The target was an acyl carrier protein from Hyphomicrobiales. Its binding site was a largely helical surface with adjoining loops, where hydrophobic side chains lay among acidic ones.

Target sequence: MSELQAAKAVLSRALFIPEAMIGDDADISAVKPMDSLAFESLVLEIERHLGVEFDVVRLIGVKSVRDLAAVLEKAG

The binder was a nanobody, numbered sequentially along its chain rather than by an antibody scheme.

Starting sequence: QVKLEESGGGLVQAGGSLRLSCAASGRTFSILILGWFRQTPGKERELVAAIVPSLDRIHYADSVKGRFTISRDNAKSTVYLQMNSLKPEDTAVYYCAAYTSIGLSLYWGPGTQVTVSS

The two are predicted to dock like this:
Amino acid sequence: MSELQAAKAVLSRALFIPEAMIGDDADISAVKPMDSLAFESLVLEIERHLGVEFDVVRLIGVKSVRDLAAVLEKAG
Amino acid sequence: QVKLEESGGGLVQAGGSLRLSCAASGRTFSILILGWFRQTPGKERELVAAIVPSLDRIHYADSVKGRFTISRDNAKSTVYLQMNSLKPEDTAVYYCAAYTSIGLSLYWGPGTQVTVSS
């Protein structure tokens, strides 16, 4: 329900890793290497969560799971 | 590694046009977002326009919508910024930038000066 839980859920679905393996303050780059397919999946999972098209450039500067959560909160 | 090099900057009168080019080389397959930022002295770089190749999506800053067009030549690994109806407020150093991974810093070109005289 929280945006932090939402951030973990979209990462879990996009990267095929359990949510429980994703720490609240983990560096996203350390969770799993991101290629273009994983990036595309992440954007689509974010849009599924938000119910609207997501402005992808908002991901520039995101480092941690908590940073992603903040971006989702602002976009929602 | 990604290397970026801009060209096409210069001096132009208000209302005029310029076309910037950015040649990307190296691991260009890793680029997730490719685009343009600009910076005036004493201010932070601001995003102007970007392309997300895997999603075929384009983003524009509100201040340039309808005046600037970003495009990409897939065969040449080059991105362009067509700048029309230029205003003195568009005067800045324009940087090409590449985003290759969430959580990492952008790759930057050295920048090209655009000066719009009244």
């Amino acid at each position: 329900m929280s945006e932090l839980q939402a951030a973990k859920a979209v990462l879990s679905r996009a990267l095929f890793i359990p949510e429980a393996m994703i720490g609240d303050d983990a560096d996203i780059s350390a969770v799993k290497p991101m290629d273009s397919l994983a990036f595309e999946s992440l954007v689509l999972e974010i849009e599924r969560h938000l119910g609207v098209e997501f402005d992808v450039v908002r991901l520039i500067g995101v480092k941690s799971v908590r940073d992603l959560a903040a971006v989702l909160e602002k976009a929602g | 590694q990604v290397k970026l090099e801009e060209s096409g900057g210069g001096l132009v009168q208000a209302g005029g046009s310029l076309r910037l080019s950015c040649a990307a080389s190296g691991r260009t397959f890793s680029i997730l977002i490719l685009g343009w930022f600009r910076q005036t002295p004493g201010k932070e770089r601001e995003l102007v326009a970007a392309i997300v190749p895997s999603l075929d999506r384009i983003h524009y800053a509100d201040s340039v919508k309808g005046r600037f067009t970003i495009s990409r030549d897939n065969a040449k690994s080059t991105v362009y910024l067509q700048m029309n109806s230029l205003k003195p407020e568009d005067t800045a150093v324009y940087y090409c930038a590449a985003y290759t991974s969430i959580g990492l810093s952008l790759y930057w070109g050295p920048g090209t000066q655009v000066t719009v005289s009244s």

All structures and outcomes were computed, and none was tested experimentally. Each variant was made from the best design so far, the baseline, and its mutations were kept only if it improved on that design.

## Variant 1

Predicted affinity for the L32S, H59R, Y99V variant fell sharply. In the baseline, CDR1 residue L32 lay against target S36 and F39, and H59 in CDR2 hydrogen-bonded to target D55 and touched V57. Y99 in CDR3 met the target's L59 backbone and I60. The variant could not be placed reliably, so neither its contacts nor any mutation's share of the loss could be established.

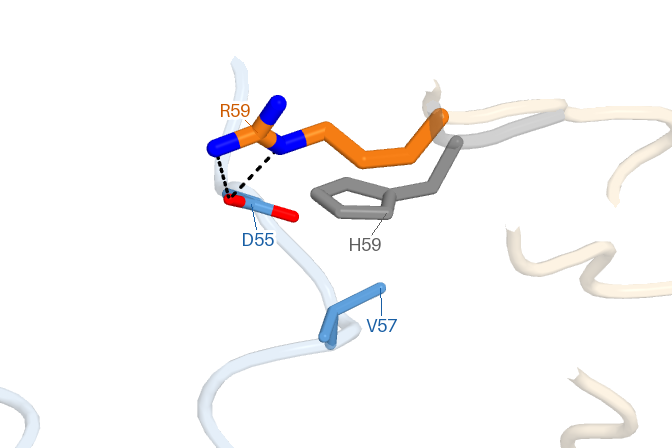
H59R is shown with target D55 and V57, with the old side chain gray, the new one orange and target residues blue. Throughout, dashed lines are the polar contacts of just the one model drawn; the text goes by what most predictions agree on, which may be fewer bonds.

## Variant 2

With V52L, Y99L and I102F, the modelled grip was much looser than before. In CDR2, position 52 left target V56 and only grazed F39, E40 and V43. L99 held no stable contact, and binder R57 lost target E53. The larger F102 in CDR3 kept target I28 and F39 and added L42, L59 and V62, but the combination still fared poorly.

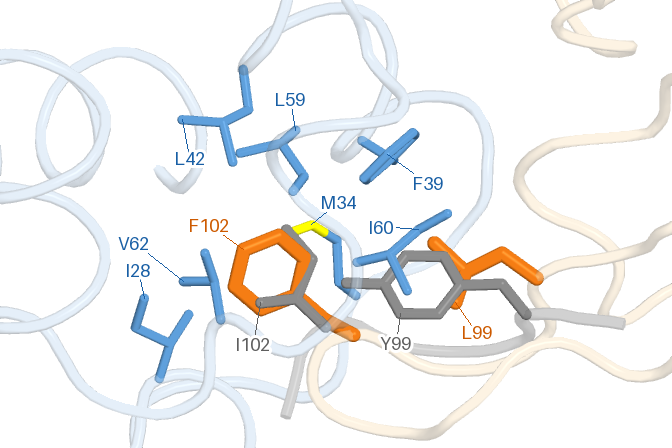
I102F and Y99L are shown with target I28, M34, F39, L42, L59, I60 and V62.

## Variant 3

L32Y, I102A and S105G yielded a binder predicted to hold the target less firmly than the baseline. Y32 gave up target S36, kept F39 and reached M34, hydrogen-bonding to its backbone. A102 lost target I28 and F39, plausibly because a methyl group was too short. Position 105 in CDR3 still only skimmed target K63, while binder G103 lost its backbone hydrogen bond to target V62.

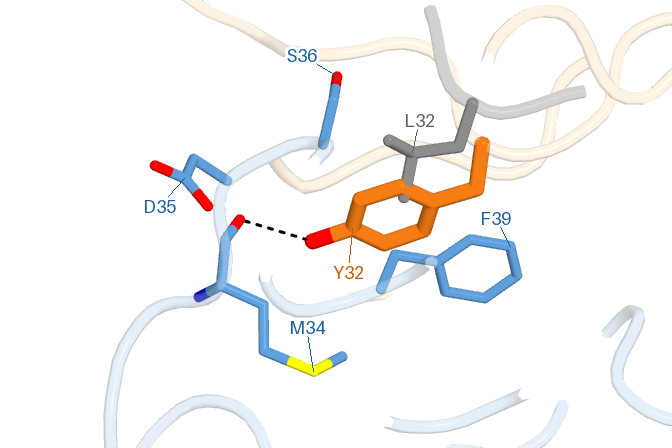
L32Y is shown with target M34, D35, S36 and F39.

## Variant 4

All told, the S54A, Y99L, I102V variant was predicted to bind far more weakly. Position 54 in CDR2 remained marginal, near target S36 and E40. L99 only brushed target L59, V102 made no lasting contact, and the bond from binder G103 to target V62 disappeared. CDR3 appeared to have loosened, although no single mutation could be held responsible.

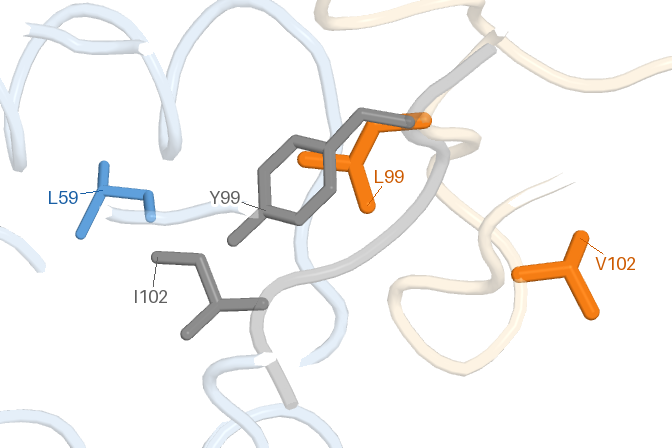
I102V and Y99L are shown with target L59, with the old binder superposed on the new pose.

## Variant 5

R57K, applied alone, gave a looser binder in the prediction. Lysine preserved this CDR2 position's salt bridge to target E47 but lost the packing against E53. Positive charge alone therefore seemed insufficient, and arginine's longer reach and flat guanidinium group probably suited this acidic edge better.

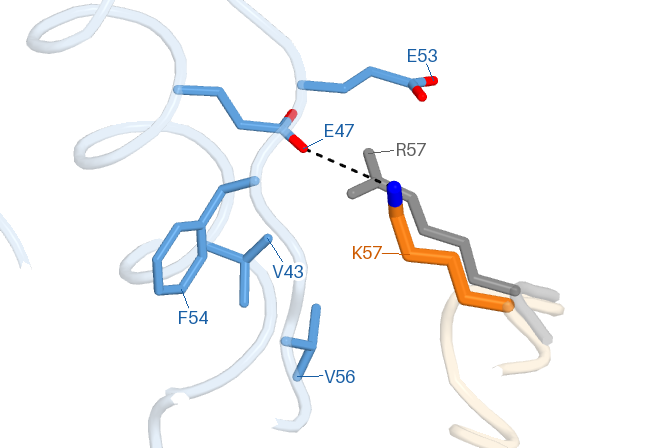
R57K is shown with target V43, E47, E53, F54 and V56.

## Variant 6

Predicted affinity for the T100V variant stayed about the same. Threonine and valine are similar in shape, and both made only glancing contact with target M34 from CDR3. The hydroxyl apparently contributed little, and the baseline was retained.

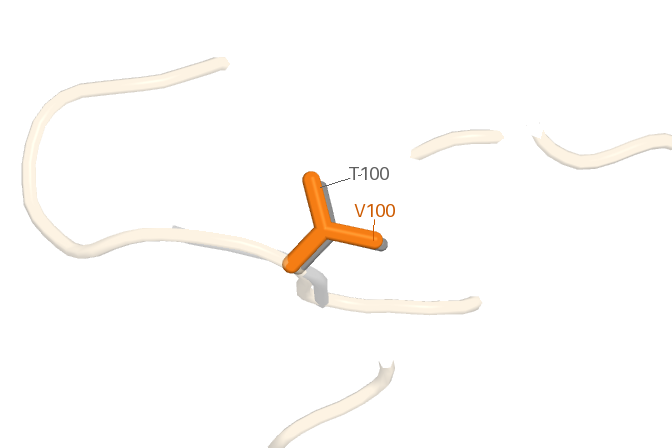
T100V is shown, with no target residue close enough to be drawn.

## Variant 7

The grip computed for the L32I, Y99I, L106Y variant was far looser than before. The original residues had engaged target S36 and F39, L59 and I60, and I60, respectively. Two β-branched side chains and a bulky ring in CDR3 may have fitted these surfaces poorly, but no dependable pose emerged to show this.

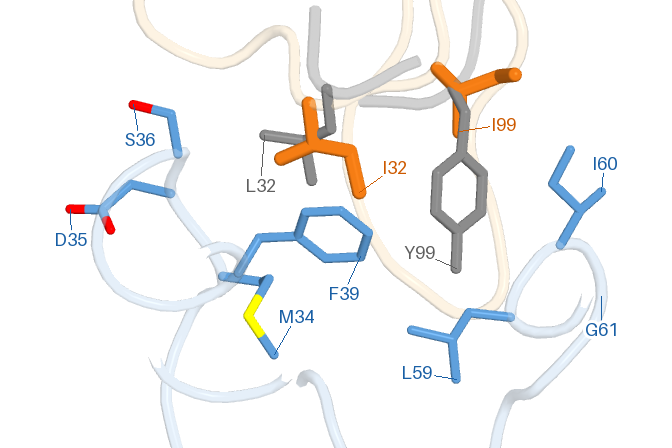
L32I and Y99I are shown with target M34, D35, S36, F39, L59, I60 and G61.

## Variant 8

L106A produced a binder expected to grip less firmly than the baseline. Alanine no longer reached target I60. Binder I33 also lost I60, and binder Y99 lost its hydrogen bond to the target's L59 backbone. The leucine thus seemed both to cover I60 and to support neighbouring contacts.

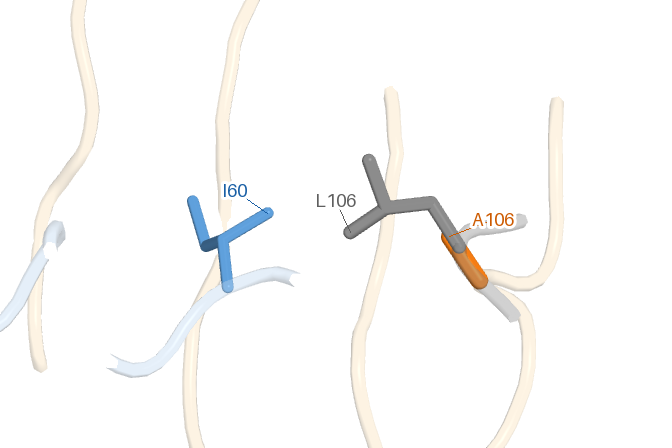
L106A is shown with target I60.

## Variant 9

Overall, the A50D variant bound much more weakly in the model. The CDR2 alanine had sat at the fringe of target V57. Aspartate pressed against that valine and brought a negative charge close to target D55, while binder H59 lost both D55 and V57. Charge repulsion and a carboxylate against a nonpolar surface were the likely costs, and new packing by binder I33, S54 and Y99 did not offset them.

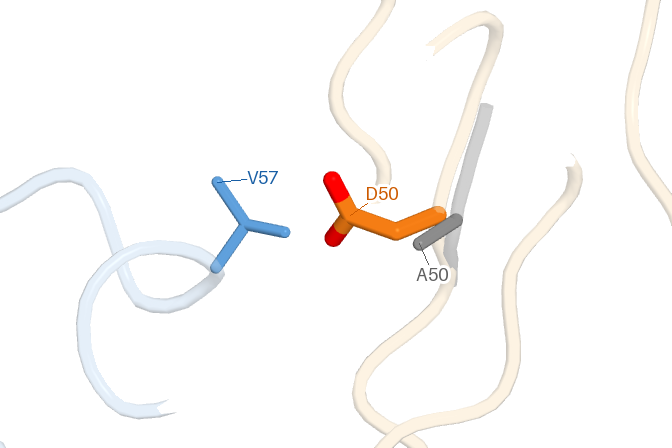
A50D is shown with target V57.

## Variant 10

V52I, applied to the baseline, yielded a binder predicted to be tighter. Isoleucine rested on target V56, as valine had, so the contacts alone did not explain the gain. It may have filled the space better while keeping valine's β-branch, which the leucine of variant 2 lacked. V52I was carried forward.

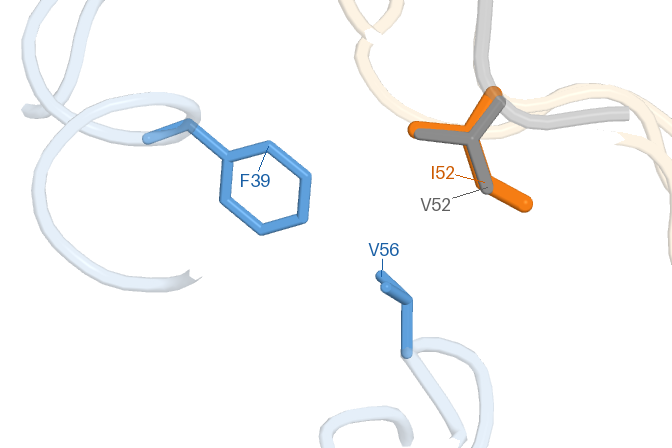
V52I is shown with target F39 and V56.

## Variant 11

Predicted affinity for the T100V, I102V, S105P variant went up. V102 retained target I28 and F39 and added M34, and binder Y99 gained packing on target L59. V100 remained peripheral, and P105 had no steady contact, although proline may have stiffened CDR3. Valine at 102 had been disengaged in variant 4, so its fit seemed to depend on context. All three mutations entered the baseline, with the credit unresolved.

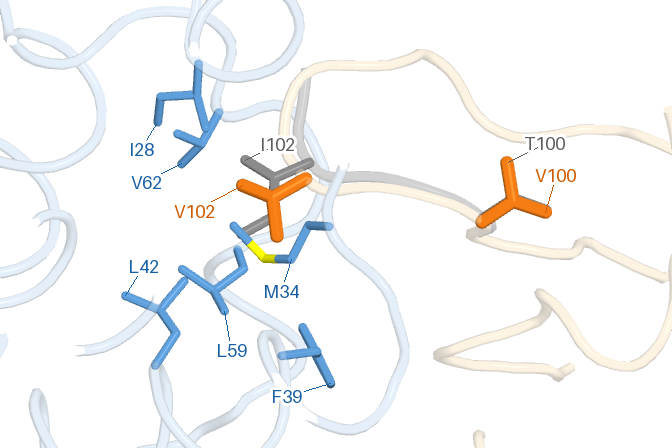
I102V and T100V are shown with target I28, M34, F39, L42, L59 and V62.

## Variant 12

The F29D, I58L, Y99L variant's predicted grip was tighter than before. Positions 29 in CDR1 and 58 in CDR2 had no stable target contact before or after, and L99 gave up the tyrosine's contacts with target L59 and I60. However, framework residue F37 now reached target I60, and binder I52 reached target F39, suggesting a resettled interface. The tyrosine was dispensable here, despite the earlier losses in variants that replaced it. All three mutations were kept.

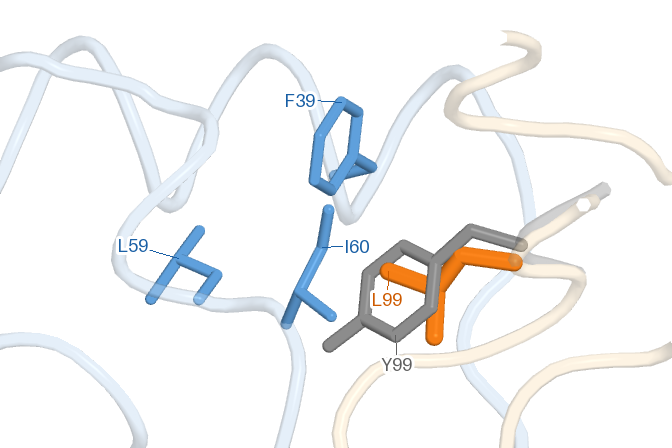
Y99L is shown with target F39, L59 and I60.

## Variant 13

L32F, S54L and G103F gave a binder that, in the model, held on far less firmly. F32 added target M34 and D35, and L54 packed against S36, F39 and E40. F103 spread over target L11, I28, V62, K63 and S64, keeping its backbone bond. Meanwhile, binder I33, L55 and V102 lost target F39, E40 and I28, respectively. The added bulk may have displaced better-fitting contacts.

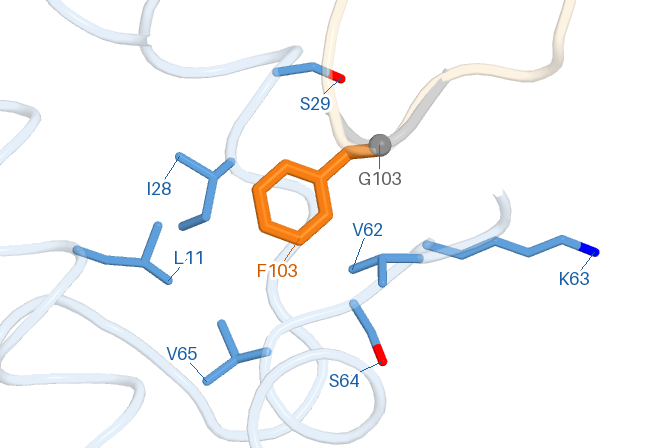
G103F is shown with target L11, I28, S29, V62, K63, S64 and V65.

## Variant 14

Taken together, A50L, S54M and R57Y greatly weakened predicted binding. L50 leaned on target V57, and M54 on S36, L37 and E40. Y57 lay against target V56, forfeiting the E47 salt bridge and the E53 contact. Binder H59 lost its bond to target D55, as it had when position 50 was enlarged before, and binder F37 left target I60. The new packing apparently could not replace the polar pairings.

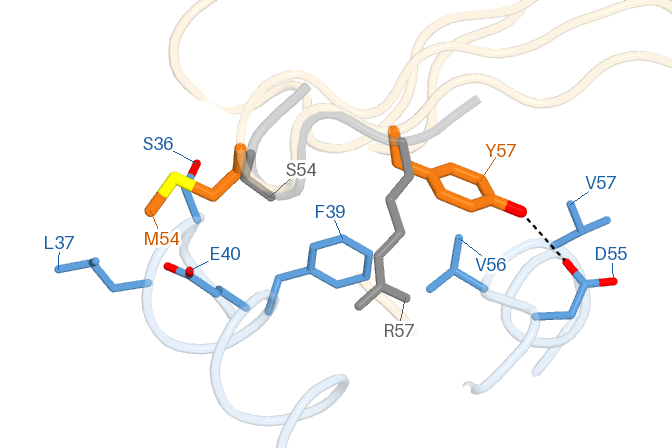
R57Y and S54M are shown with target S36, L37, F39, E40, D55, V56 and V57.

## Variant 15

S54Q yielded a binder predicted to be about equivalent to the baseline. Serine had only skirted target S36, F39 and E40, whereas glutamine packed on S36 and E40 and hydrogen-bonded to E40. The cost of desolvating and ordering a flexible side chain may have cancelled the benefit. The mutation was not kept.

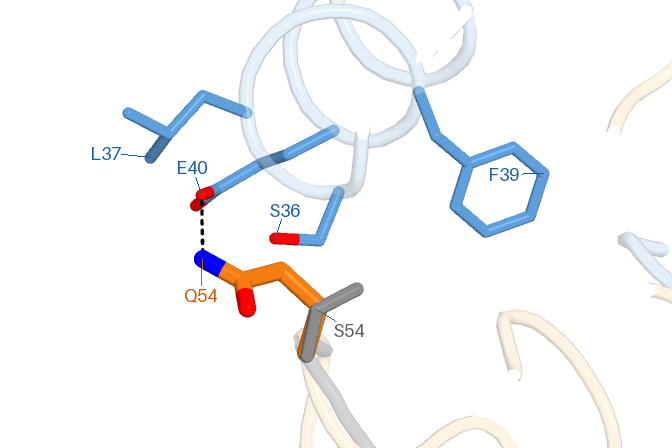
S54Q is shown with target S36, L37, F39 and E40.

## Variant 16

Computed affinity for the L32S, L104Y, L106E variant dropped steeply. S32 kept target F39 but lost S36, and CDR3 position 104 moved from target S29 to I60. E106 no longer touched target I60, nor did binder F37, and V102 lost target F39. Glutamate was probably a poor partner for I60, consistent with the effect of removing leucine in variant 8, but its contribution was not isolated.

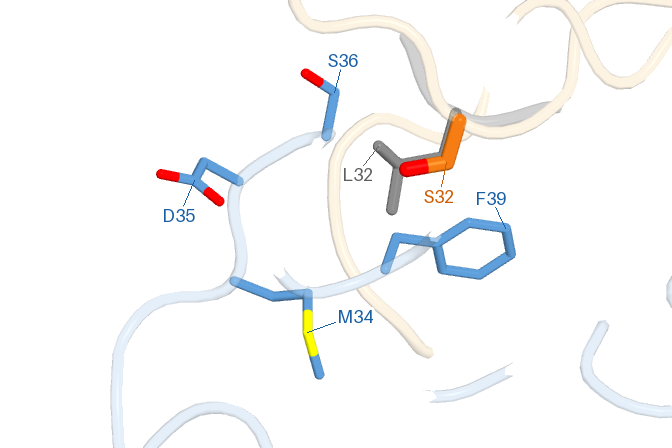
L32S is shown with target M34, D35, S36 and F39.

## Variant 17

The V102R variant's modelled grip was much looser than before. Valine's packing on target I28, M34 and F39 gave way to just a backbone hydrogen bond with M34. Binder I52, G103 and L104 lost target F39, V62 and S29, respectively, although binder R57 gained a salt bridge to target E53. The hydrophobic pocket seemed unable to accept a long, charged side chain.

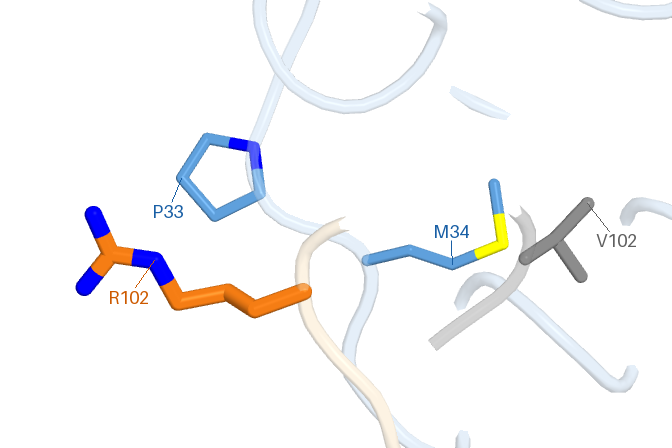
V102R is shown with target P33 and M34, with the old binder superposed on the new pose.

## Variant 18

V102F gave a binder expected to grip about as firmly as the baseline. The ring retained valine's partners and extended to target L42, L59 and V62. However, binder I52 lost target F39, and G103 lost its bond to target V62. Deeper filling appeared to trade against nearby contacts, and valine was retained.

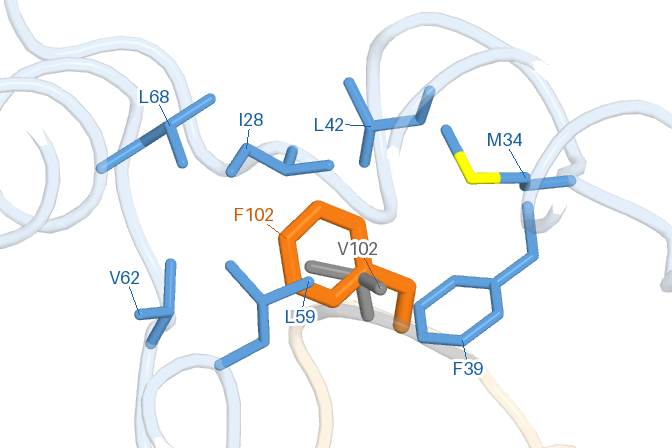
V102F is shown with target I28, M34, F39, L42, L59, V62 and L68.

## Variant 19

On balance, the L32M variant was predicted to bind no differently. Methionine kept target F39 and exchanged S36 for M34, while binder I33 lost F39. A flexible hydrophobic residue of similar size seemed an adequate substitute, and leucine stayed.

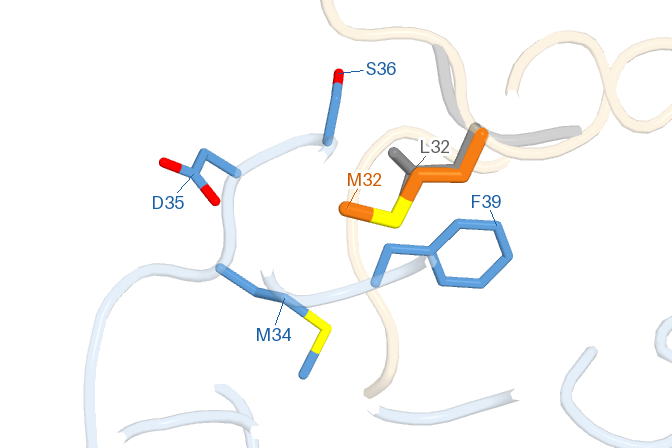
L32M is shown with target M34, D35, S36 and F39.

## Final design and target preferences

The best design was variant 12, which carried F29D, V52I, I58L, Y99L, T100V, I102V and S105P. It was predicted to bind far more strongly than the starting nanobody, with a confidently modelled interface.

Final sequence: QVKLEESGGGLVQAGGSLRLSCAASGRTDSILILGWFRQTPGKERELVAAIIPSLDRLHYADSVKGRFTISRDNAKSTVYLQMNSLKPEDTAVYYCAALVSVGLPLYWGPGTQVTVSS

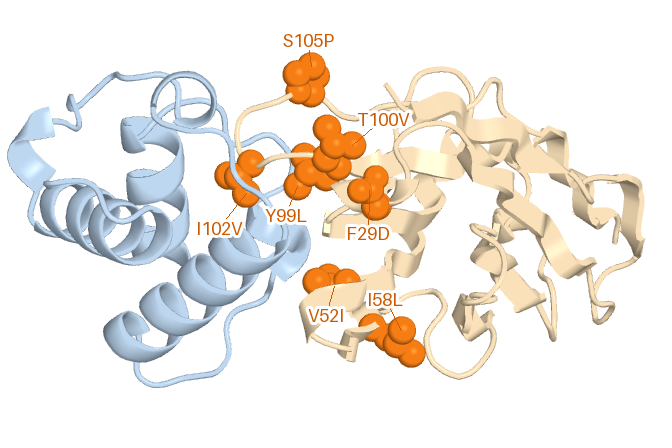
The final complex is shown with the target pale blue, the binder pale orange and side chains that differ from the start as orange spheres.

The predictions favored moderately sized hydrophobic side chains over the target's nonpolar centre. Binder L32, I33 and I52 surrounded target F39, with the latter two also covering V56, while binder I33, F37 and L106 enclosed target I60. Isoleucine was preferred to valine at 52, leucine to alanine at 106, and methionine was tolerated at 32. Position 102 suited valine or phenylalanine against target I28, M34 and F39. At the margins, binder L47, L55 and L104 met target V57, V43 and S29, and G103 paired with the V62 backbone.

On the acidic side, the predictions favored arginine at 57 for target E47 and E53, and a small, uncharged residue at 50, leaving binder H59 free to bond with target D55. They disfavored negative charge near D55, arginine in the hydrophobic pocket, loss of cover on I60, and several bulky substitutions at once. Additional contacts alone did not reliably raise predicted affinity.